Biochemist: How does a minibinder grip a largely helical surface that mixes small, greasy, aromatic and positively charged residues? The target is DNA N-6-adenine-methyltransferase (Dam) from Halorubrum.

Its sequence is: MSTDDTTSTTVDGTSMAFVANKKKDSWRTPPALYEPIAEAVDGIDLDPCAGPPGDRLELPGDAEPADDLPPTDIADRNVMPWEDGLSIQWNTDDVFVNPAFSEVGKWLAMAVGAWMAGDANRVFFVTAANTGTLSWYHRWIASFASVTYFTGPRQNYIDPETGELASGVSFNTAVSVFGTIPESLAKYWKQEGDLVVRPWNAGGIVEDGGGP

The binder starts as: SKDYENSFVLSMRFVNEELDFTVDLRLNRDDESLVEYSYEAKDKSVFSDPEKGRLVRFVALFAAELAEYMSVKEIIEAVEKIAKHQGLEFSYSI

The two are predicted to dock like this:
């Protein structure tokens, strides 16, 4: 564990701070969303764009992060913002990606590319649910994801300034899957929100205990 | 649109028993930014096949997207990994 003290020397810690470009780029996936995924696939192997811990997050303006934000180390391997998750080989089974909103297109291309290259066997990709006119949705998600889960209200993003579910927003969260999902997760998602299935795309719903 | 007079083309070809297609990226000579991209298949009917059409369009879109973030060498390396995994013979020219 490195020190969390940001008053340390530049060698020690200042390069580890992450400064959000926009307030919404720092919004977090709630445990209610990623925990059922982790349970269904017996743990998440990689988060290539993990958010910073709360004590290393800088919000725009004078805003301060809340003290009790959910953890950002939800996978076995978590690539922090001061590391470059795009420069590493993923080489794993289950990948969870929740990128900054401003970088969704880039991360989608890389995630689908990793999946198509066999570098990830299954990708769970988190986005805002505003899908109708966005080029990255049509280009990557509608074209290649086997399913997309549009969350119910309890699973929306968490505003890091308050530590609470984001309010006053025009969108909820969506999780798109490149690859397969267990039937039990699909049923749970259908009960909790809305599940779009794309039978012409590769992957899809499989019996529990099947691999990616 | 970008300056065509100061550009070059990275041409990538993908071949197996069922597919023979090319993806061309026109790139600025100074900074390698994307000017335009195109793709063509020898047999146009592949675009009506859901799996084959999707693969051709994916490779083209993926290569074009990488041009915003990566060097020519990195684009070639990433695309070659996909080609290998998808069972496609890969070649390129500049």
């Amino acid at each position: 564990m490195s020190t969390d003290d940001t008053t340390s020397t530049t060698v020690d810690g200042t390069s580890m701070a992450f400064v959000a470009n926009k307030k919404k780029d720092s919004w977090r996936t709630p445990p209610a969303l990623y925990e059922p995924i982790a349970e269904a696939v017996d743990g998440i192997d990689l988060d290539p764009c993990a958010g910073p811990p709360g004590d290393r997050l800088e919000l725009p303006g004078d805003a301060e992060p809340a003290d009790d934000l959910p953890p950002t180390d939800i996978a076995d391997r978590n690539v922090m913002p001061w590391e470059d998750g795009l420069s590493i080989q993923w080489n794993t089974d289950d990948v969870f990606v929740n990128p900054a909103f401003s970088e969704v297109g880039k991360w989608l291309a890389m995630a689908v590319g990793a999946w198509m290259a066999g570098d990830a066997n299954r990708v769970f990709f988190v986005t805002a649910a505003n899908t109708g006119t966005l080029s990255w949705y049509h280009r990557w998600i509608a074209s290649f994801a086997s399913v997309t889960y549009f969350t119910g209200p309890r699973q929306n993003y968490i505003d890091p300034e308050t530590g609470e579910l984001a309010s006053g927003v025009s969108f909820n969260t969506a999780v798109s899957v490149f690859g397969t999902i267990p039937e039990s997760l699909a049923k749970y998602w259908k009960q909790e929100g809305d599940l779009v299935v794309r039978p012409w795309n590769a992957g899809g719903i499989v019996e529990d205990g099947g691999g990616p | 649109s970008k300056d065509y007079e100061n550009s070059f083309v990275l041409s990538m070809r993908f071949v197996n028993e069922e597919l023979d297609f090319t993806v061309d990226l026109r790139l600025n000579r100074d900074d390698e930014s994307l000017v335009e991209y195109s793709y063509e298949a020898k047999d146009k009917s592949v675009f009506s096949d859901p799996e084959k059409g999707r693969l051709v369009r994916f490779v083209a879109l993926f290569a074009a997207e990488l041009a915003e973030y990566m060097s020519v060498k990195e684009i070639i390396e990433a695309v070659e990994k996909i080609a290998k995994h998808q069972g496609l013979e890969f070649s390129y020219s500049i």

Structural biologist: Every structure and effect on binding here is computed, not measured. Each candidate is compared with the template, the best design so far.

Biochemist: In the binder, Phe58 on helix 2 rests against the target's Val112, Met116, Trp140 and Phe144, while Lys81 on helix 3 grazes target Gln89, Ala117 and Asp119. With tryptophan in place of Phe58 and isoleucine in place of Lys81, does it hold on differently?

Structural biologist: Yes, its predicted hold is far weaker, and no reliable bound arrangement emerges. Tryptophan may crowd the interface, but either replacement could be responsible.

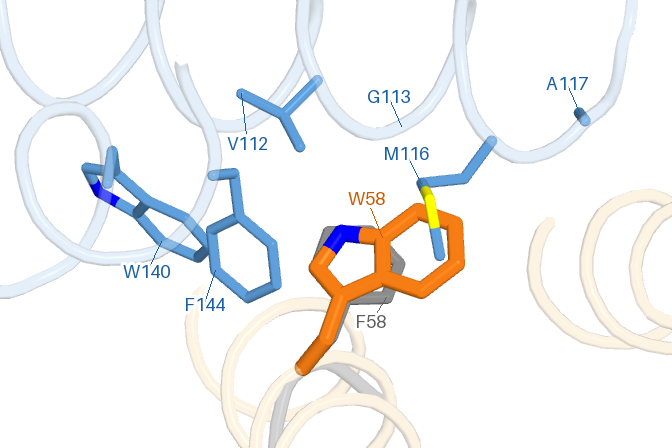
Tryptophan (orange) in place of Phe58 (gray), overlaid on the earlier pose, with target residues including Met116, Trp140 and Phe144 in blue. Each close-up shows one of several predicted models, with close polar atoms joined by dashes; a bond that most other predictions lack is treated as absent in the text.

Biochemist: Binder Leu66, on helix 2, brushes target Met110. True or false: threonine in its place binds less tightly than the template.

Structural biologist: False; predicted binding is tighter, and this becomes the template. Threonine still only brushes Met110, while binder His85 gains contact with target Met116. The smaller side chain may let the helices settle differently.

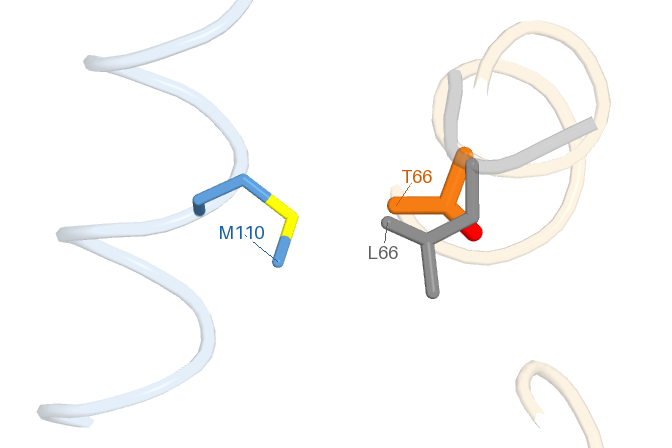
Threonine in place of Leu66, beside target Met110.

Biochemist: Does glycine in place of Phe58, removing the ring from that greasy target patch, improve or spoil binding?

Structural biologist: It improves predicted binding, so glycine joins the template. It only skims target Met116 and Phe144, and binder His85 loses its Met116 contact. Perhaps the ring is too bulky here, despite everything it touches.

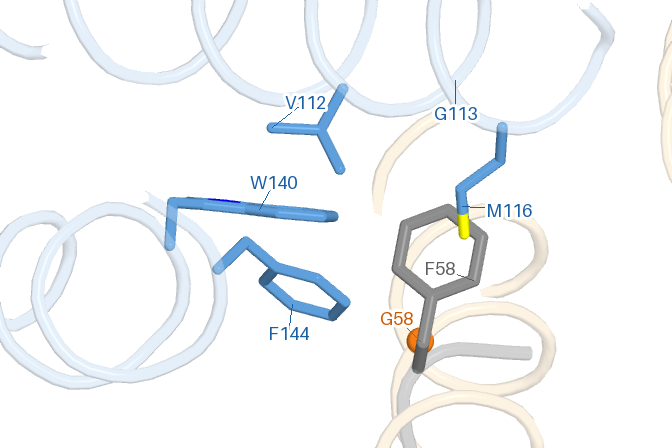
Glycine in place of Phe58, with target Val112, Met116, Trp140 and Phe144.

Biochemist: Like Gly58, its binder neighbour Val59 lightly touches target Met116. With leucine in place of Gly58 and glutamate in place of Val59, does the hold change?

Structural biologist: Yes, the modelled hold is far weaker. Leucine meets target Phe144, and binder Phe62 loses target Ala109. A charge in greasy surroundings could be costly, though this pair cannot separate the two effects.

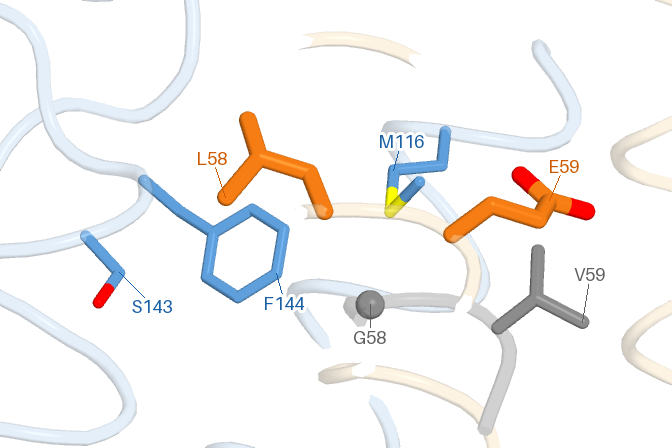
Leucine in place of Gly58 and glutamate in place of Val59, with target Met116, Ser143 and Phe144.

Biochemist: Binder Ile82, on helix 3, nestles against target Met116 and Ala117. True or false: histidine in its place weakens binding.

Structural biologist: True, and greatly, in the prediction. The candidate finds no dependable pose. A polar ring probably suits this apolar spot poorly.

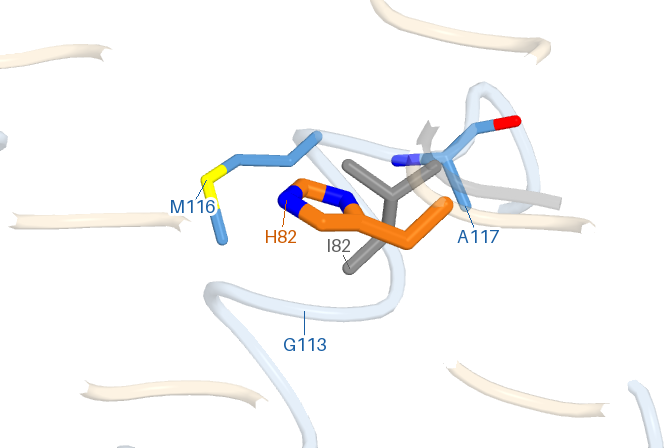
Histidine in place of Ile82, overlaid on the earlier pose beside target Gly113, Met116 and Ala117.

Biochemist: Binder Tyr69, on helix 2, leans on target Lys106. Does methionine in its place, with valine in place of Ile82, help or harm?

Structural biologist: It harms predicted binding severely. Methionine reaches target Lys106 and Met110, and valine keeps Met116 and Ala117. Binder Phe62 and His85 gain target Met116, but binder Arg54 loses target Phe144, and Phe62 loses target Ala109. Both replacements may fill space less well, though neither is isolated.

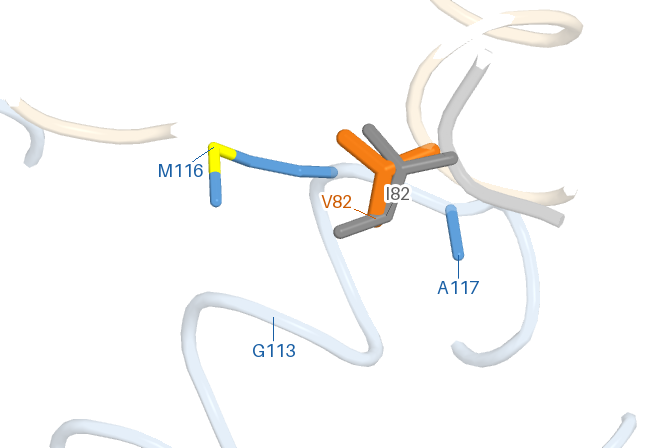
Valine in place of Ile82, with target Gly113, Met116 and Ala117.

Biochemist: Binder Val9, on strand 1, has no lasting target contact. Does isoleucine in its place alter the hold?

Structural biologist: Not really; predicted binding is about the same, so the template keeps valine. Isoleucine makes no steady contact either, which may explain it, although binder Ile82 picks up target Gly113.

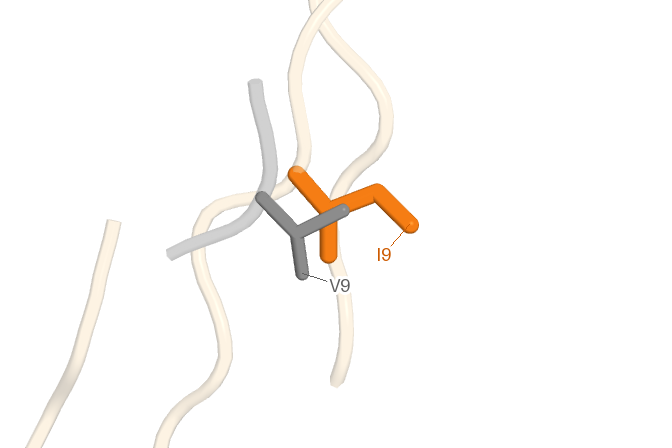
Isoleucine in place of Val9, with no target residue near enough to draw.

Biochemist: Binder Arg54, on helix 2, touches target Phe144 and Asn201, hydrogen bonding to Asn201 and the Trp200 backbone. True or false: glutamate in its place binds less tightly.

Structural biologist: True, predicted binding is weaker. Glutamate keeps only the Phe144 contact. Its carboxylate cannot donate hydrogen bonds as arginine does, which probably explains the loss.

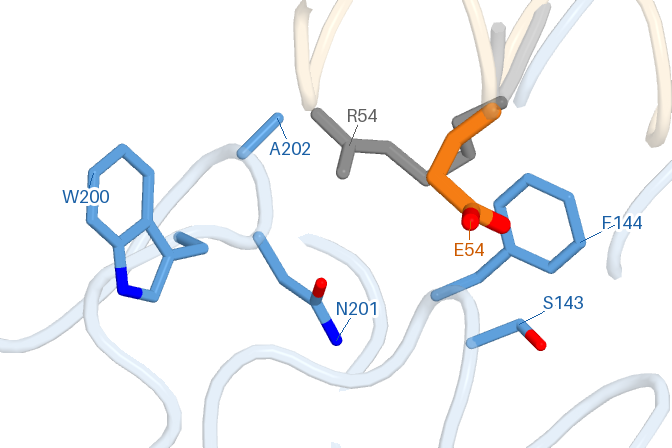
Glutamate in place of Arg54, with target Phe144, Trp200 and Asn201.

Biochemist: Binder Lys81 now just grazes target Gln89 and Ala117. Does leucine in its place improve or spoil binding?

Structural biologist: It spoils predicted binding badly. The pose shifts, and leucine grazes only Ala117. Lysine's charge or reach may matter, but such faint contacts hardly explain the drop.

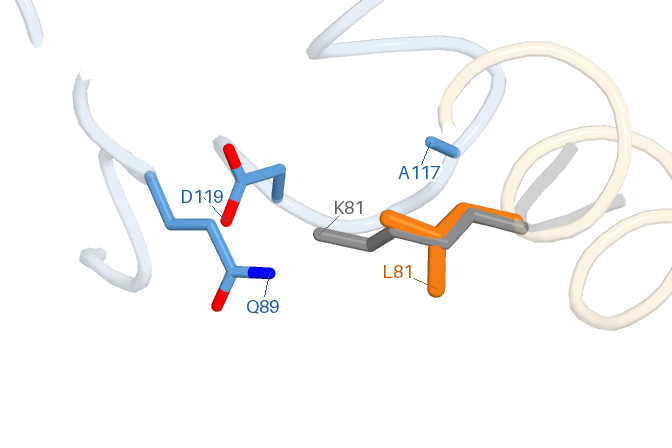
Leucine in place of Lys81, with target Gln89, Ala117 and Asp119.

Biochemist: With phenylalanine in place of that lightly touching Lys81, is the hold any different?

Structural biologist: Yes, it is predicted to be far weaker, with no trustworthy pose. Every greasy replacement here fares poorly, suggesting a role for the charge, perhaps attraction to target Asp119.

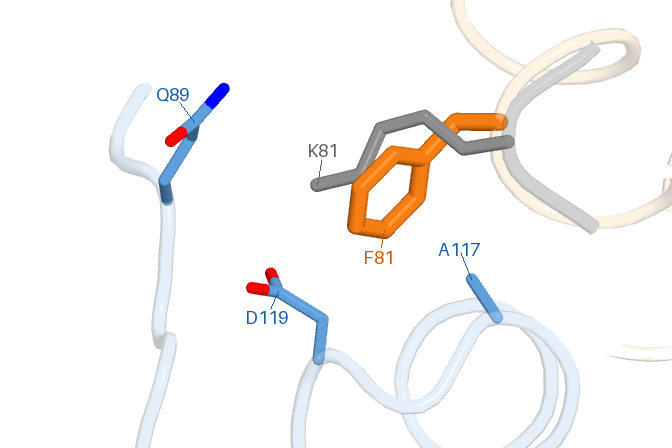
Phenylalanine in place of Lys81, overlaid on the earlier pose near target Gln89, Ala117 and Asp119.

Biochemist: Binder Phe62, on helix 2, lies over target Ala109 and Gly113. True or false: leucine in its place loosens binding.

Structural biologist: True, computed binding is much weaker. Yet leucine keeps both contacts and adds target Met116 and Trp140. A flat ring may cover small residues more snugly; extra neighbours need not mean a better fit.

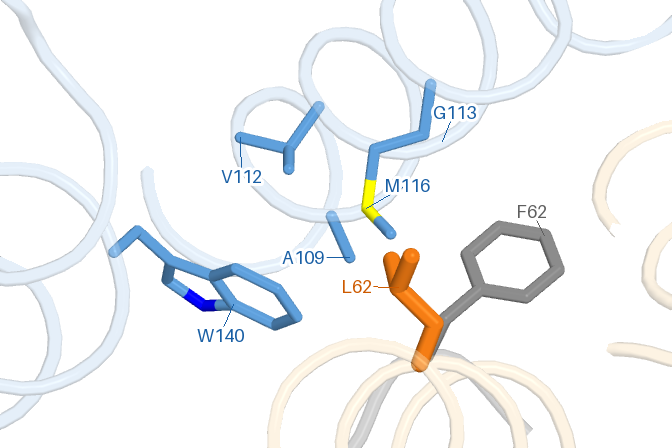
Leucine in place of Phe62, with target Ala109, Gly113, Met116 and Trp140.

Biochemist: Taken alone, does glutamate in place of Val59, which skims target Met116, help or hurt?

Structural biologist: It hurts predicted binding greatly. Glutamate makes no stable target contact. Binder Lys81 settles against target Ala117, but binder Gln86 loses its hydrogen bond to the target's Met116 backbone. Valine may support the packing behind the interface. This replacement could also account for the earlier result with leucine at 58.

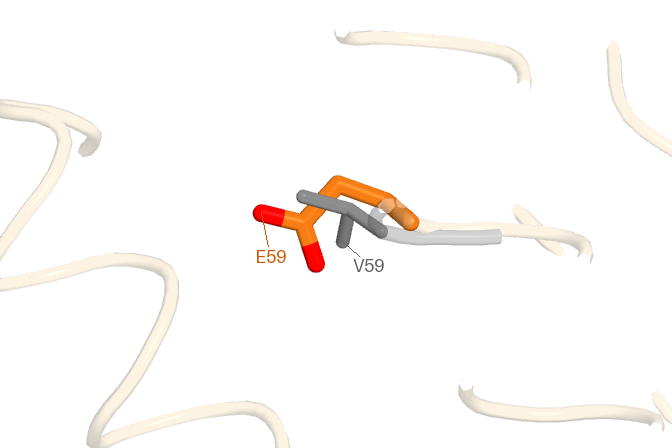
Glutamate in place of Val59, with no target residue close enough to show.

Biochemist: Binder Gly58 scarcely reaches target Met116 and Phe144. Does alanine in its place change the hold?

Structural biologist: Yes, the modelled hold weakens. Alanine contacts Phe144, and binder Glu65 gains packing against target Arg139. Those gains don't explain the decline, especially as alanine usually favors helices.

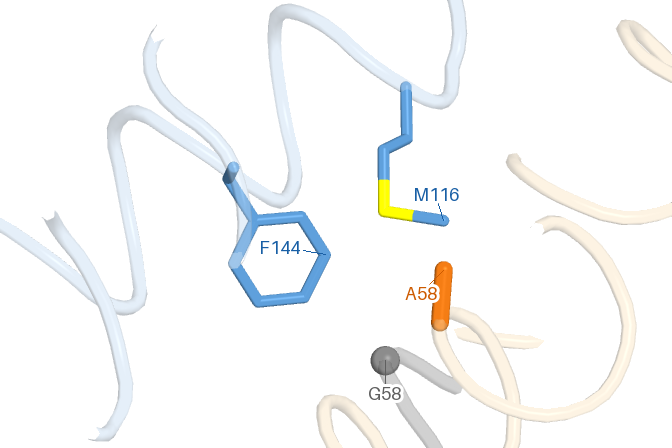
Alanine in place of Gly58, with target Met116 and Phe144.

Biochemist: True or false: arginine in place of Ile82, which sits against target Met116 and Ala117, binds less tightly.

Structural biologist: True, far less tightly by prediction, with no convincing pose. As with histidine, a polar group probably cannot replace isoleucine's close hydrophobic fit.

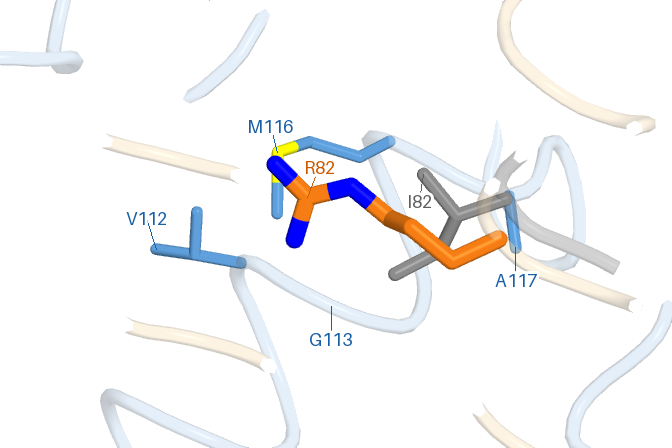
Arginine in place of Ile82, overlaid on the earlier pose with target Val112, Gly113, Met116 and Ala117.

Biochemist: Does methionine in place of Phe62, the ring over target Ala109 and Gly113, improve or spoil binding?

Structural biologist: It spoils modelled binding severely. Methionine only brushes those residues and target Met116 and Trp140. A flexible chain seems a poor substitute for a broad, rigid face.

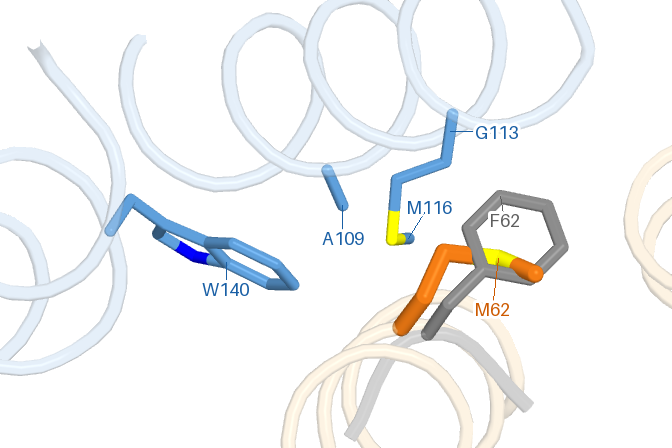
Methionine in place of Phe62, with target Ala109, Gly113, Met116 and Trp140.

Biochemist: With alanine in place of both that ring and Val59, which grazes target Met116, does the binder hold differently?

Structural biologist: Yes, its expected hold is far weaker, and its placement is uncertain. Lost hydrophobic bulk is a plausible cause, though each replacement's share is unknown.

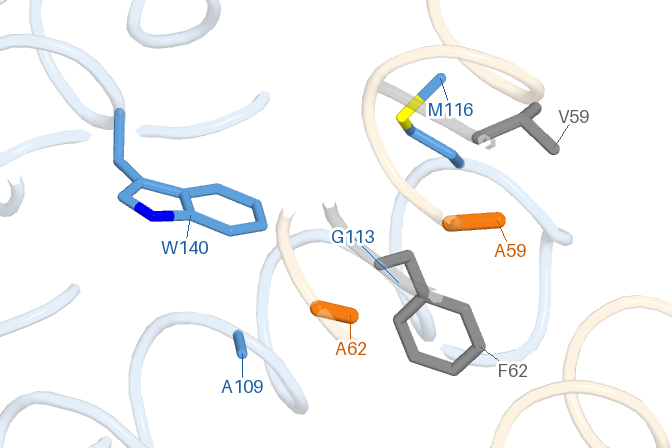
Alanine in place of Phe62 and Val59, with target Ala109, Gly113, Met116 and Trp140.

Biochemist: Binder His85, on helix 3, rests on target Ala117 and Gly118. True or false: isoleucine in its place weakens binding.

Structural biologist: True, predicted binding falls sharply, leaving no reliable pose. A flat, polar ring may suit the end of this target helix better than a branched hydrocarbon.

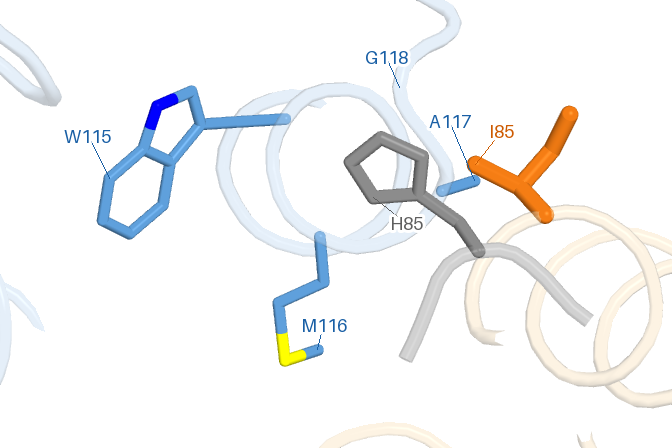
Isoleucine in place of His85, overlaid on the earlier pose with target Met116, Ala117 and Gly118.

Biochemist: Binder Phe14, on strand 1, has no steady target contact, and Gly58 skims target Met116 and Phe144. Does leucine in place of Phe14, with asparagine in place of Gly58, help or harm?

Structural biologist: It helps predicted binding, and both enter the template. Leu14 makes no lasting target contact, while Asn58 meets Phe144. Binder Phe62 gains target Val112 and Met116. Binder Leu61 trades target Arg139 and Trp140 for Phe144, which binder Arg54 releases. Helix 2 may seat better, but neither replacement can take sole credit.

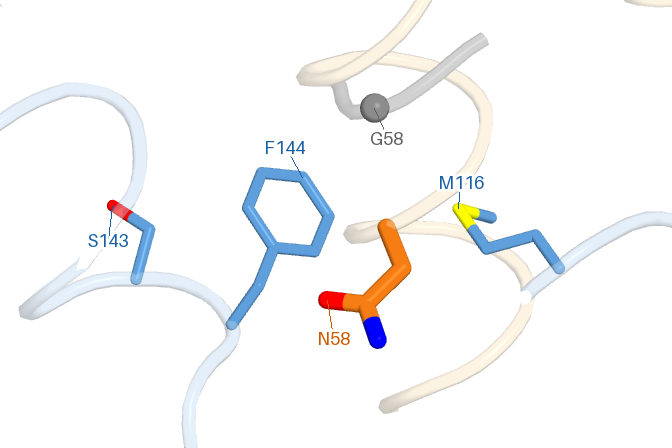
Asparagine in place of Gly58, with target Met116, Ser143 and Phe144.

Biochemist: Which design comes out best overall?

Structural biologist: That candidate, carrying Leu14, Asn58 and Thr66. It is predicted to bind far better than the starting design, with a confidently modelled interface.

Its sequence is: SKDYENSFVLSMRLVNEELDFTVDLRLNRDDESLVEYSYEAKDKSVFSDPEKGRLVRNVALFAAETAEYMSVKEIIEAVEKIAKHQGLEFSYSI

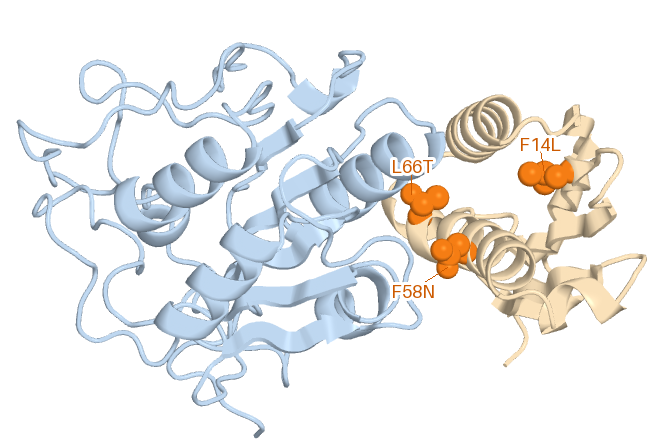
The final complex, with the target pale blue, the binder pale orange and side chains that differ from the start as orange spheres.

Biochemist: So what does this target want from a binder?

Structural biologist: The predictions favor an interface carried by binder helices 2 and 3. They favor an aromatic ring at 62, over target Val112, Gly113, Met116 and Trp140; isoleucine at 82, against target Met116 and Ala117; histidine at 85, by target Ala117 and Gly118; and arginine at 54, donating a hydrogen bond to the target's Trp200 backbone. Binder Glu65 and Glu68 form salt bridges with target Arg139, and binder Tyr69 covers target Gly105, Lys106, Ala109 and Trp140, though no candidate isolates their contributions.

In the binder, the predictions also favor threonine at 66, and at 58 either glycine or, together with Leu14, asparagine. They argue against a bulky ring or alanine at 58, glutamate at 54 or 59, leucine or methionine at 62, greasy replacements for Lys81 or His85, and large polar side chains at 82.